Q: An arginine sits among the helices of this site on RlmB, a 23S rRNA guanosine 2'-O-methyltransferase from Bacillota. What sequences are we starting from?

Target: MLVYGKNTLKEIEAKDIRRVFVNKNIQDKELFAYLKDNKIKYELVDNTFLSKKVNGNHQGIVIETNDYNYYNLDECFSEEFVVILDHLEDPHNFGAIIRTCEAAGIKSVIIPKDRSVRVNETVMKTSTGALSRVKVLLVSNINDAINKLKKENFFVYAADMDGKDYRKYNFDGKKCLVIGNEGSGVSNLVLKNCDEVISIPMKGKVNSLNASVAAAILIFNMNGE

Starting minibinder: FDFFFLDEDLSDDELERKFEELQEAFLEAAEEFAETGDTEEFREYAREAAKAFQIILERLAEQ

Backbone model:
Amino acid sequence: MLVYGKNTLKEIEAKDIRRVFVNKNIQDKELFAYLKDNKIKYELVDNTFLSKKVNGNHQGIVIETNDYNYYNLDECFSEEFVVILDHLEDPHNFGAIIRTCEAAGIKSVIIPKDRSVRVNETVMKTSTGALSRVKVLLVSNINDAINKLKKENFFVYAADMDGKDYRKYNFDGKKCLVIGNEGSGVSNLVLKNCDEVISIPMKGKVNSLNASVAAAILIFNMNGE
Amino acid sequence: FDFFFLDEDLSDDELERKFEELQEAFLEAAEEFAETGDTEEFREYAREAAKAFQIILERLAEQ
């Protein structure tokens, strides 16, 4: 994957960096010391080369990284608050949700293997720092994952328009929040498998609620914020 | 984060427009902070944005 910027470089573990492209005119001794100290392979290139590789403010630095290494479901069982994304499609929503999770101290986000957003270059651009602190767990089946989480004492809430007002709940204890697809919401089979269905009450002409905004509202409330 | 500050006298229409503006701003901020790599600044922003969304929705429900 290709990501960019000096701050982004410092947020990636050196083992996940294949190489760095650096503008040959850059005079940043700390950058080159950092690259050498961490044994990071780099190439000196002109600015035109960098601007062809990425579309953004690269600040003279483009980073080639390994693909994301997904975690297994059992790596979240000791946590107190986890999030499932039920076939989320938009990488911008995914990136924003990952960053929101990091901000709230949530350490794991669970996604299905098929018909779902993945950690791609778009997600990396929008969530680079957060992915060092938030694990993305890959599962074959969301209902199976919910059953395993319930065995680990997680109480599972689905966010859906037909749910009860989220403000009427006490969210103490181990919990899981399920966020649905942007268009179709949480699937009926998943809804039936959740312990409770909660909603953000909508009134008047506020007709559309972005999935990442819905996640932010619920996560910070469920976290006692 | 001055744009999270809400005037007490906003109508339902003004609150709804403010909500949509904040939704757009949240998505843009997520991309901007990703480009700068300042995760601590986005963390603070996201927390305050979530509070502002909740306040607007509560006021719409009361009015």

A: That arginine is the target's Arg99, and the binder lays two helices across the surface around it. All structures here are models, so every effect on binding is a prediction rather than a measurement. Each mutant alters the binder and is compared with the baseline, the best design so far.

Q: What does Ala34Gly do in the first helix?

A: It gives a better predicted binder and becomes the baseline. Ala34 rests against the target's Thr126, whereas glycine only grazes Arg99, Lys125 and Thr126. Binder Ala30 gains contact with target Ala96, so removing the methyl group may let the helix settle closer.

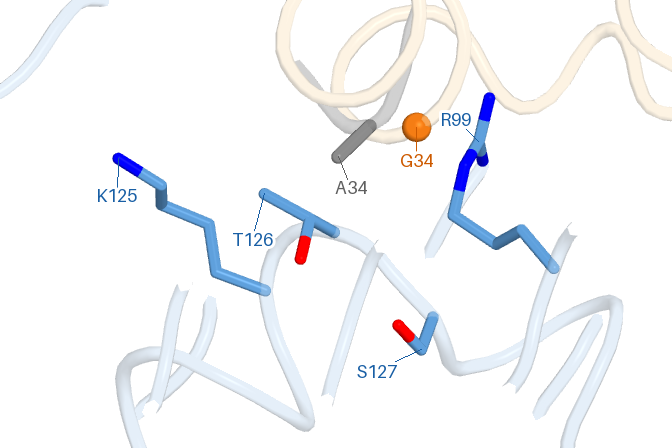
Ala34Gly near target Arg99, Lys125 and Thr126, with the old side chain gray, the new orange and target residues blue. Each close-up shows one of several predicted models, with close polar atoms joined by dashes; a bond that most other predictions lack is treated as absent in the text.

Q: And Arg47Lys, in the second helix?

A: Predicted binding is about the same, so the baseline stays. Lysine keeps the positive charge and still lies against the target's Phe220 and Glu225, though without arginine's salt bridge to the latter.

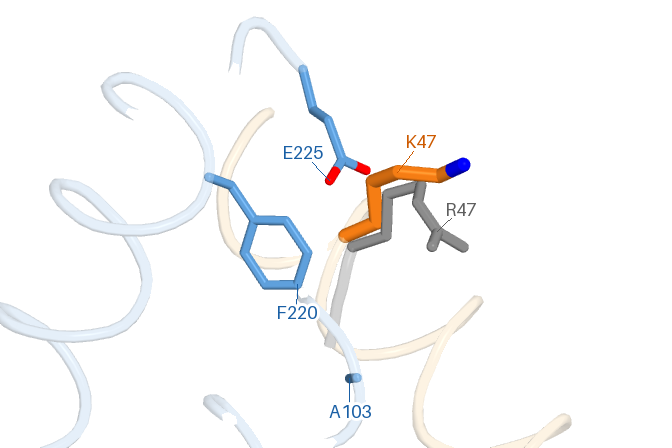
Arg47Lys beside target Ala103, Phe220 and Glu225.

Q: How does Phe42Met fare with Ala50Arg?

A: The mutant is a much poorer predicted binder. In the baseline, Phe42 leans on target Arg99 and Ala50 on target Phe220, but the mutant has no reliable pose to inspect. A long, charged arginine may fit badly in alanine's nonpolar spot, though either mutation could be responsible.

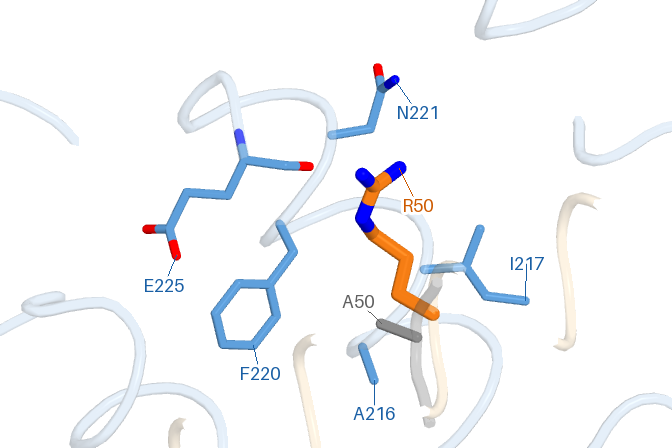
Ala50Arg with target Ala216, Ile217, Phe220 and Glu225.

Q: What about Phe42Leu with Arg43Tyr?

A: This too is a far poorer predicted binder. The original residues touch the target's Arg99 and Ala103, respectively, and the model cannot place the mutant with confidence. Losing a ring and a positive charge together may disturb this patch.

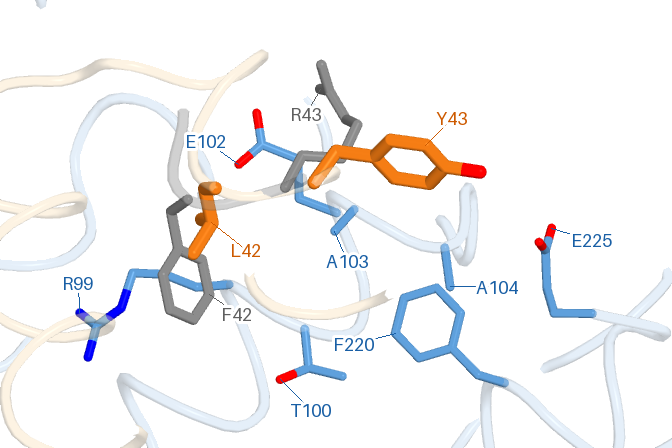
Arg43Tyr and Phe42Leu near target Arg99, Glu102, Ala103 and Glu225.

Q: What happens with Gln23Leu?

A: It makes a poorer predicted binder. In the first helix, Gln23 hydrogen-bonds to the backbone of the target's loop residues Ser208 and Asn210 and touches Val213. Leucine merely rests on Asn210, and binder Phe26 loses target Val213 and Ala216. Exposed backbone probably needs a polar partner here.

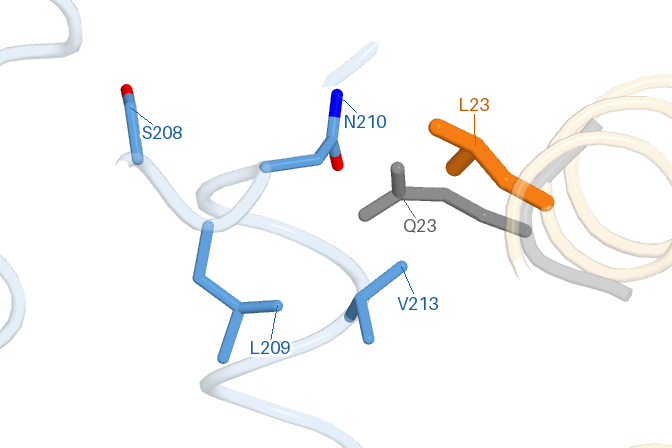
Gln23Leu beside target Ser208, Asn210 and Val213.

Q: And Phe42Thr together with Ala61Leu?

A: The pair is neither a better nor a poorer predicted binder, and is not kept. Threonine replaces the ring's contact with target Arg99 by a hydrogen bond. Near the binder's end, Ala61 only brushes target Lys203, while leucine reaches Pro201. Gains and losses may cancel.

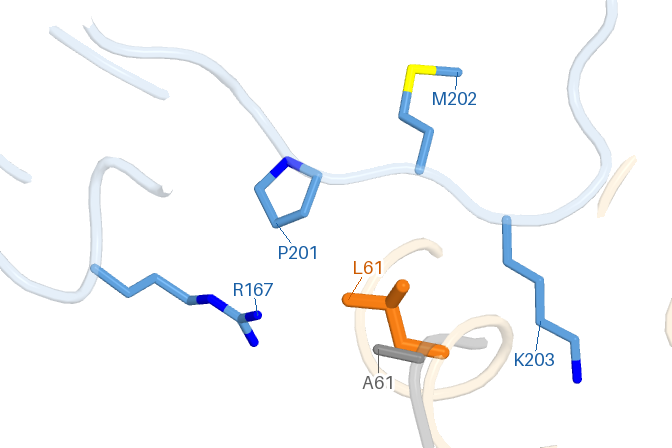
Ala61Leu near target Pro201, Met202 and Lys203.

Q: What comes of Gln54Tyr?

A: A poorer predicted binder results. Gln54, in the second helix, lightly touches the target's Tyr166 and Asn221, whereas tyrosine lies against Tyr166 and Arg167. The added contact does not explain the decline, though a bulky ring may suit this polar spot badly.

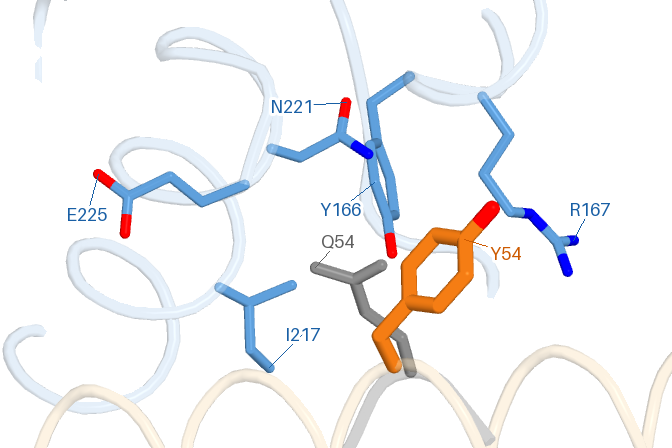
Gln54Tyr among target Tyr166, Arg167 and Asn221.

Q: How about Phe53Met with Leu60Phe?

A: Together they make a poorer predicted binder. Methionine keeps Phe53's partners, target Val213 and Ile217. Leu60 skims target Lys203 and Val206, and phenylalanine meets Lys205 instead. Flexible methionine may cover the hydrophobic patch less well, but the two effects cannot be separated.

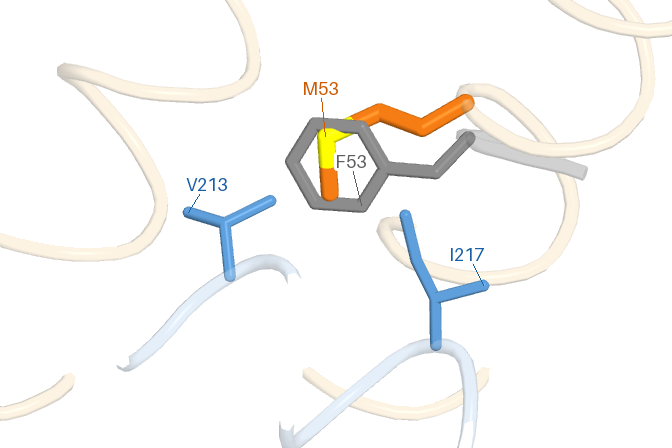
Phe53Met against target Val213 and Ile217.

Q: What if Arg47Lys is combined with Ala50Val?

A: That is a better predicted binder, and both mutations enter the baseline. Ala50 touches only target Phe220, while valine also reaches Ala216 and Ile217. Lys47 keeps arginine's contact with Phe220 and its salt bridge to Glu225, and binder Arg43 gains a bridge to that glutamate too. Since Arg47Lys alone changes little, valine's fuller hydrophobic fit is the likelier cause.

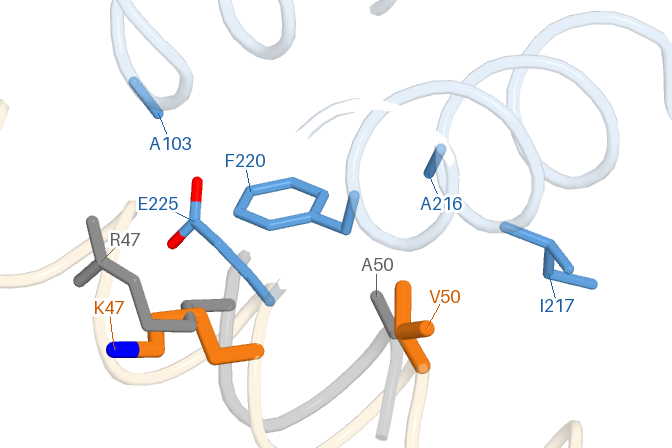
Ala50Val and Arg47Lys near target Ala216, Ile217, Phe220 and Glu225.

Q: What do Glu16Asp and Leu60Val do?

A: They yield a poorer predicted binder. Both shorten side chains facing one target loop. Glu16 rests on that loop's Val206, while aspartate touches Lys205 and hydrogen-bonds to the Val206 backbone. Valine at 60 keeps leucine's contact with Lys203 and adds Val206. These contacts offer no clear reason for the decline.

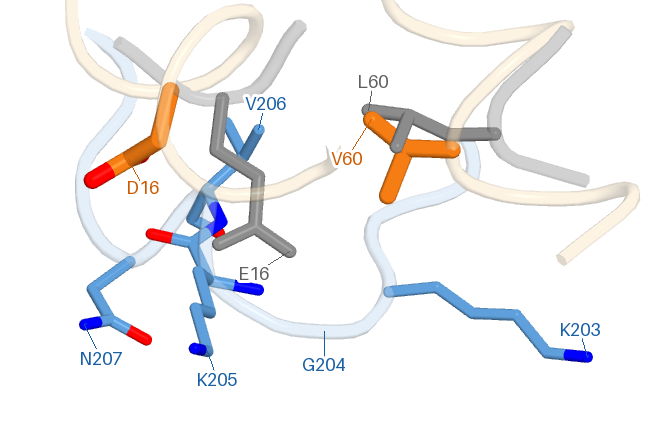
Glu16Asp and Leu60Val along target Lys203, Lys205 and Val206.

Q: And Gln23Asp?

A: It is a much poorer predicted binder. Aspartate retains the hydrogen bond to the target's Asn210 backbone, but loses the one to Ser208 and the contacts with Leu209 and Val213. Being shorter, charged and unable to donate a hydrogen bond, it probably cannot do glutamine's job.

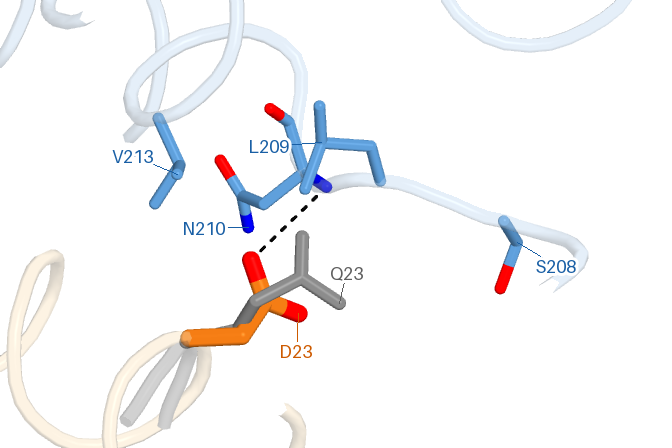
Gln23Asp beside target Ser208, Leu209, Asn210 and Val213.

Q: How does Glu16Asp fare with Phe26His?

A: This mutant is a far poorer predicted binder. Asp16 adds contact and a backbone hydrogen bond with target Lys205 while keeping Val206. In the first helix, Phe26 covers target Val213 and Ala216, but histidine touches only Val213. A smaller, polar ring plausibly suits that nonpolar surface less, though Asp16 may share the blame.

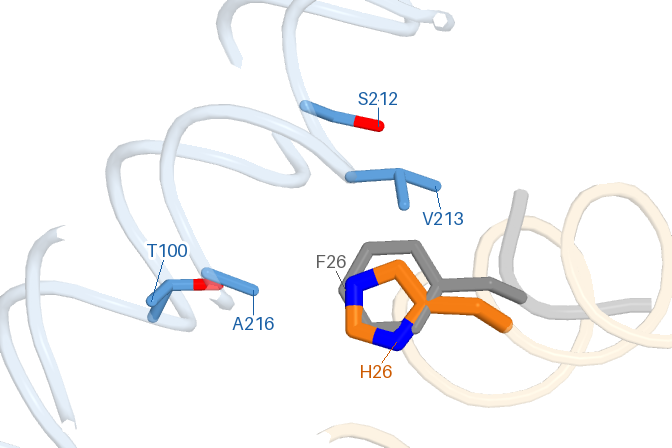
Phe26His near target Val213 and Ala216.

Q: What about Gln54Glu with Ala61Leu?

A: The combination is a better predicted binder and becomes the baseline. Gln54 hydrogen-bonds to target Tyr166, and glutamate bonds to both Tyr166 and Asn221. Ala61 has no lasting contact, whereas leucine lies along target Pro201, Met202 and Lys203. Both look useful, but neither appears alone, so the credit stays with the pair.

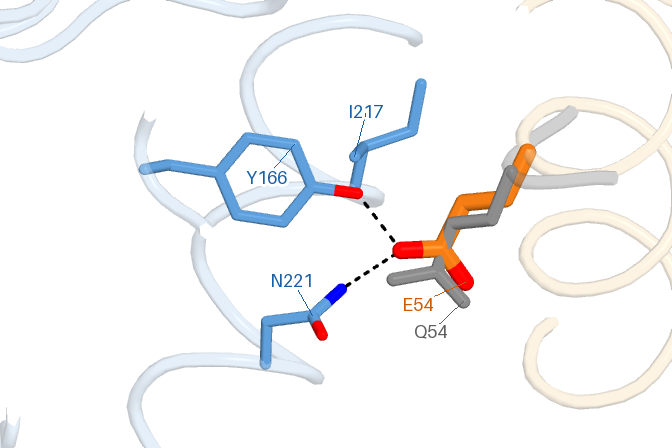
Gln54Glu with target Tyr166, Ile217 and Asn221.

Q: And Glu54His with Leu57Ala?

A: They give a much poorer predicted binder. Histidine loses both of glutamate's hydrogen bonds and rests on target Arg167. One turn along, alanine gives up leucine's contact with target Met202 and hardly reaches Pro201. Either the polar or the hydrophobic loss could drive the drop.

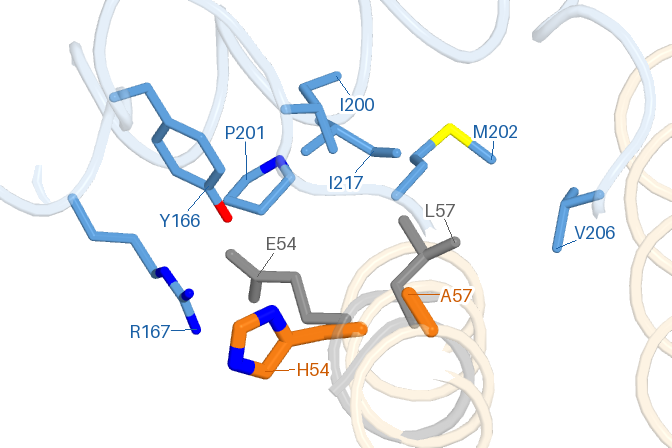
Glu54His and Leu57Ala near target Tyr166, Arg167, Pro201 and Met202.

Q: What do Leu27Asn and Glu62Asn change?

A: The mutant is a comparable predicted binder, so the baseline holds. Leu27 only grazes the target around His92 and Ser212, and asparagine hydrogen-bonds to Ser212. Binder Thr36 loses its bond to target Asn7, perhaps offsetting that gain. Position 62 makes no steady contact with either side chain.

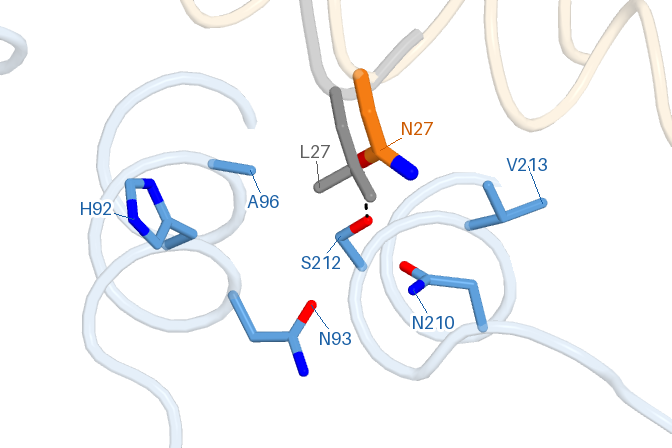
Leu27Asn near target His92, Asn210 and Ser212.

Q: What does Phe42Leu do by itself?

A: It is a poorer predicted binder. Leucine still touches the target's Arg99 and Ala103, but the binder's Gly34 and Thr36 lose backbone hydrogen bonds to target Arg99 and Asn7, although Ala30 gains one to Arg99. The ring may help seat this end of the binder better than leucine does.

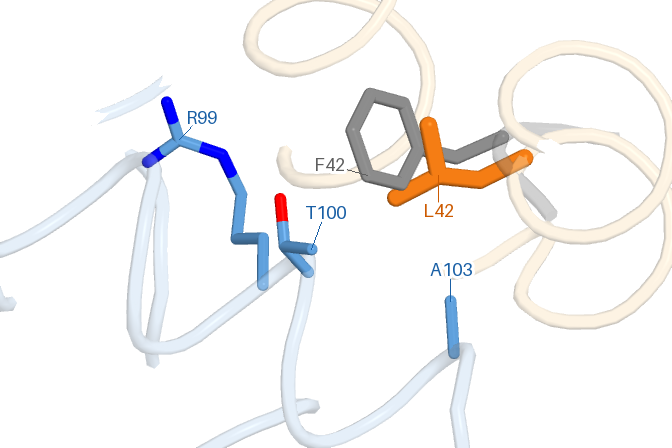
Phe42Leu beside target Arg99, Thr100 and Ala103.

Q: Which design comes out best overall?

A: The baseline carrying Ala34Gly, Arg47Lys, Ala50Val, Gln54Glu and Ala61Leu is a far better predicted binder than the start, with a confidently modelled interface.

Its sequence: FDFFFLDEDLSDDELERKFEELQEAFLEAAEEFGETGDTEEFREYAKEAVKAFEIILERLLEQ

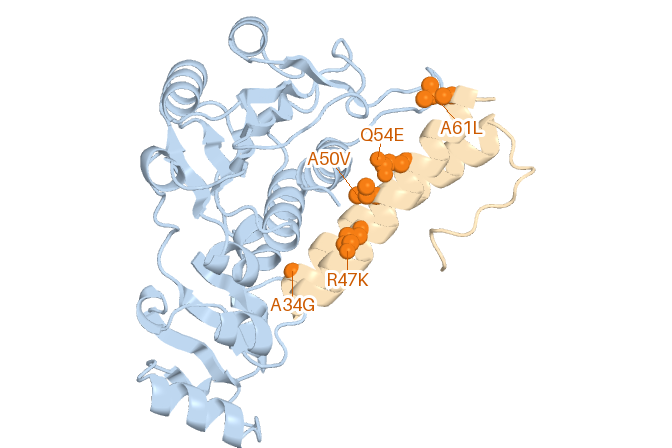
The whole final complex, with the target pale blue, the binder pale orange and side chains that differ from the start as orange spheres.

Q: What does this target want from a binder?

A: The predictions favor a hydrophobic center, with binder Phe26, Val50 and Phe53 covering the target's Val213, Ala216 and Ile217. Beside it, they favor glutamine at 23 to bond with the target's loop backbone, glycine at 34 near Arg99, and phenylalanine over leucine at 42.

Along the rest of the second helix, the preferred design has positive side chains at 43 and 47 near target Glu225 and Phe220, glutamate at 54 for Tyr166 and Asn221, and leucines at 57 and 61 against the Met202 loop, though much of that evidence comes from paired mutations.

The predictions argue against leucine or aspartate at 23 and tyrosine at 54. Less certainly, because each comes with another mutation, they also disfavor aspartate at 16, histidine at 26 or 54, tyrosine at 43, arginine at 50, methionine at 53 and alanine at 57.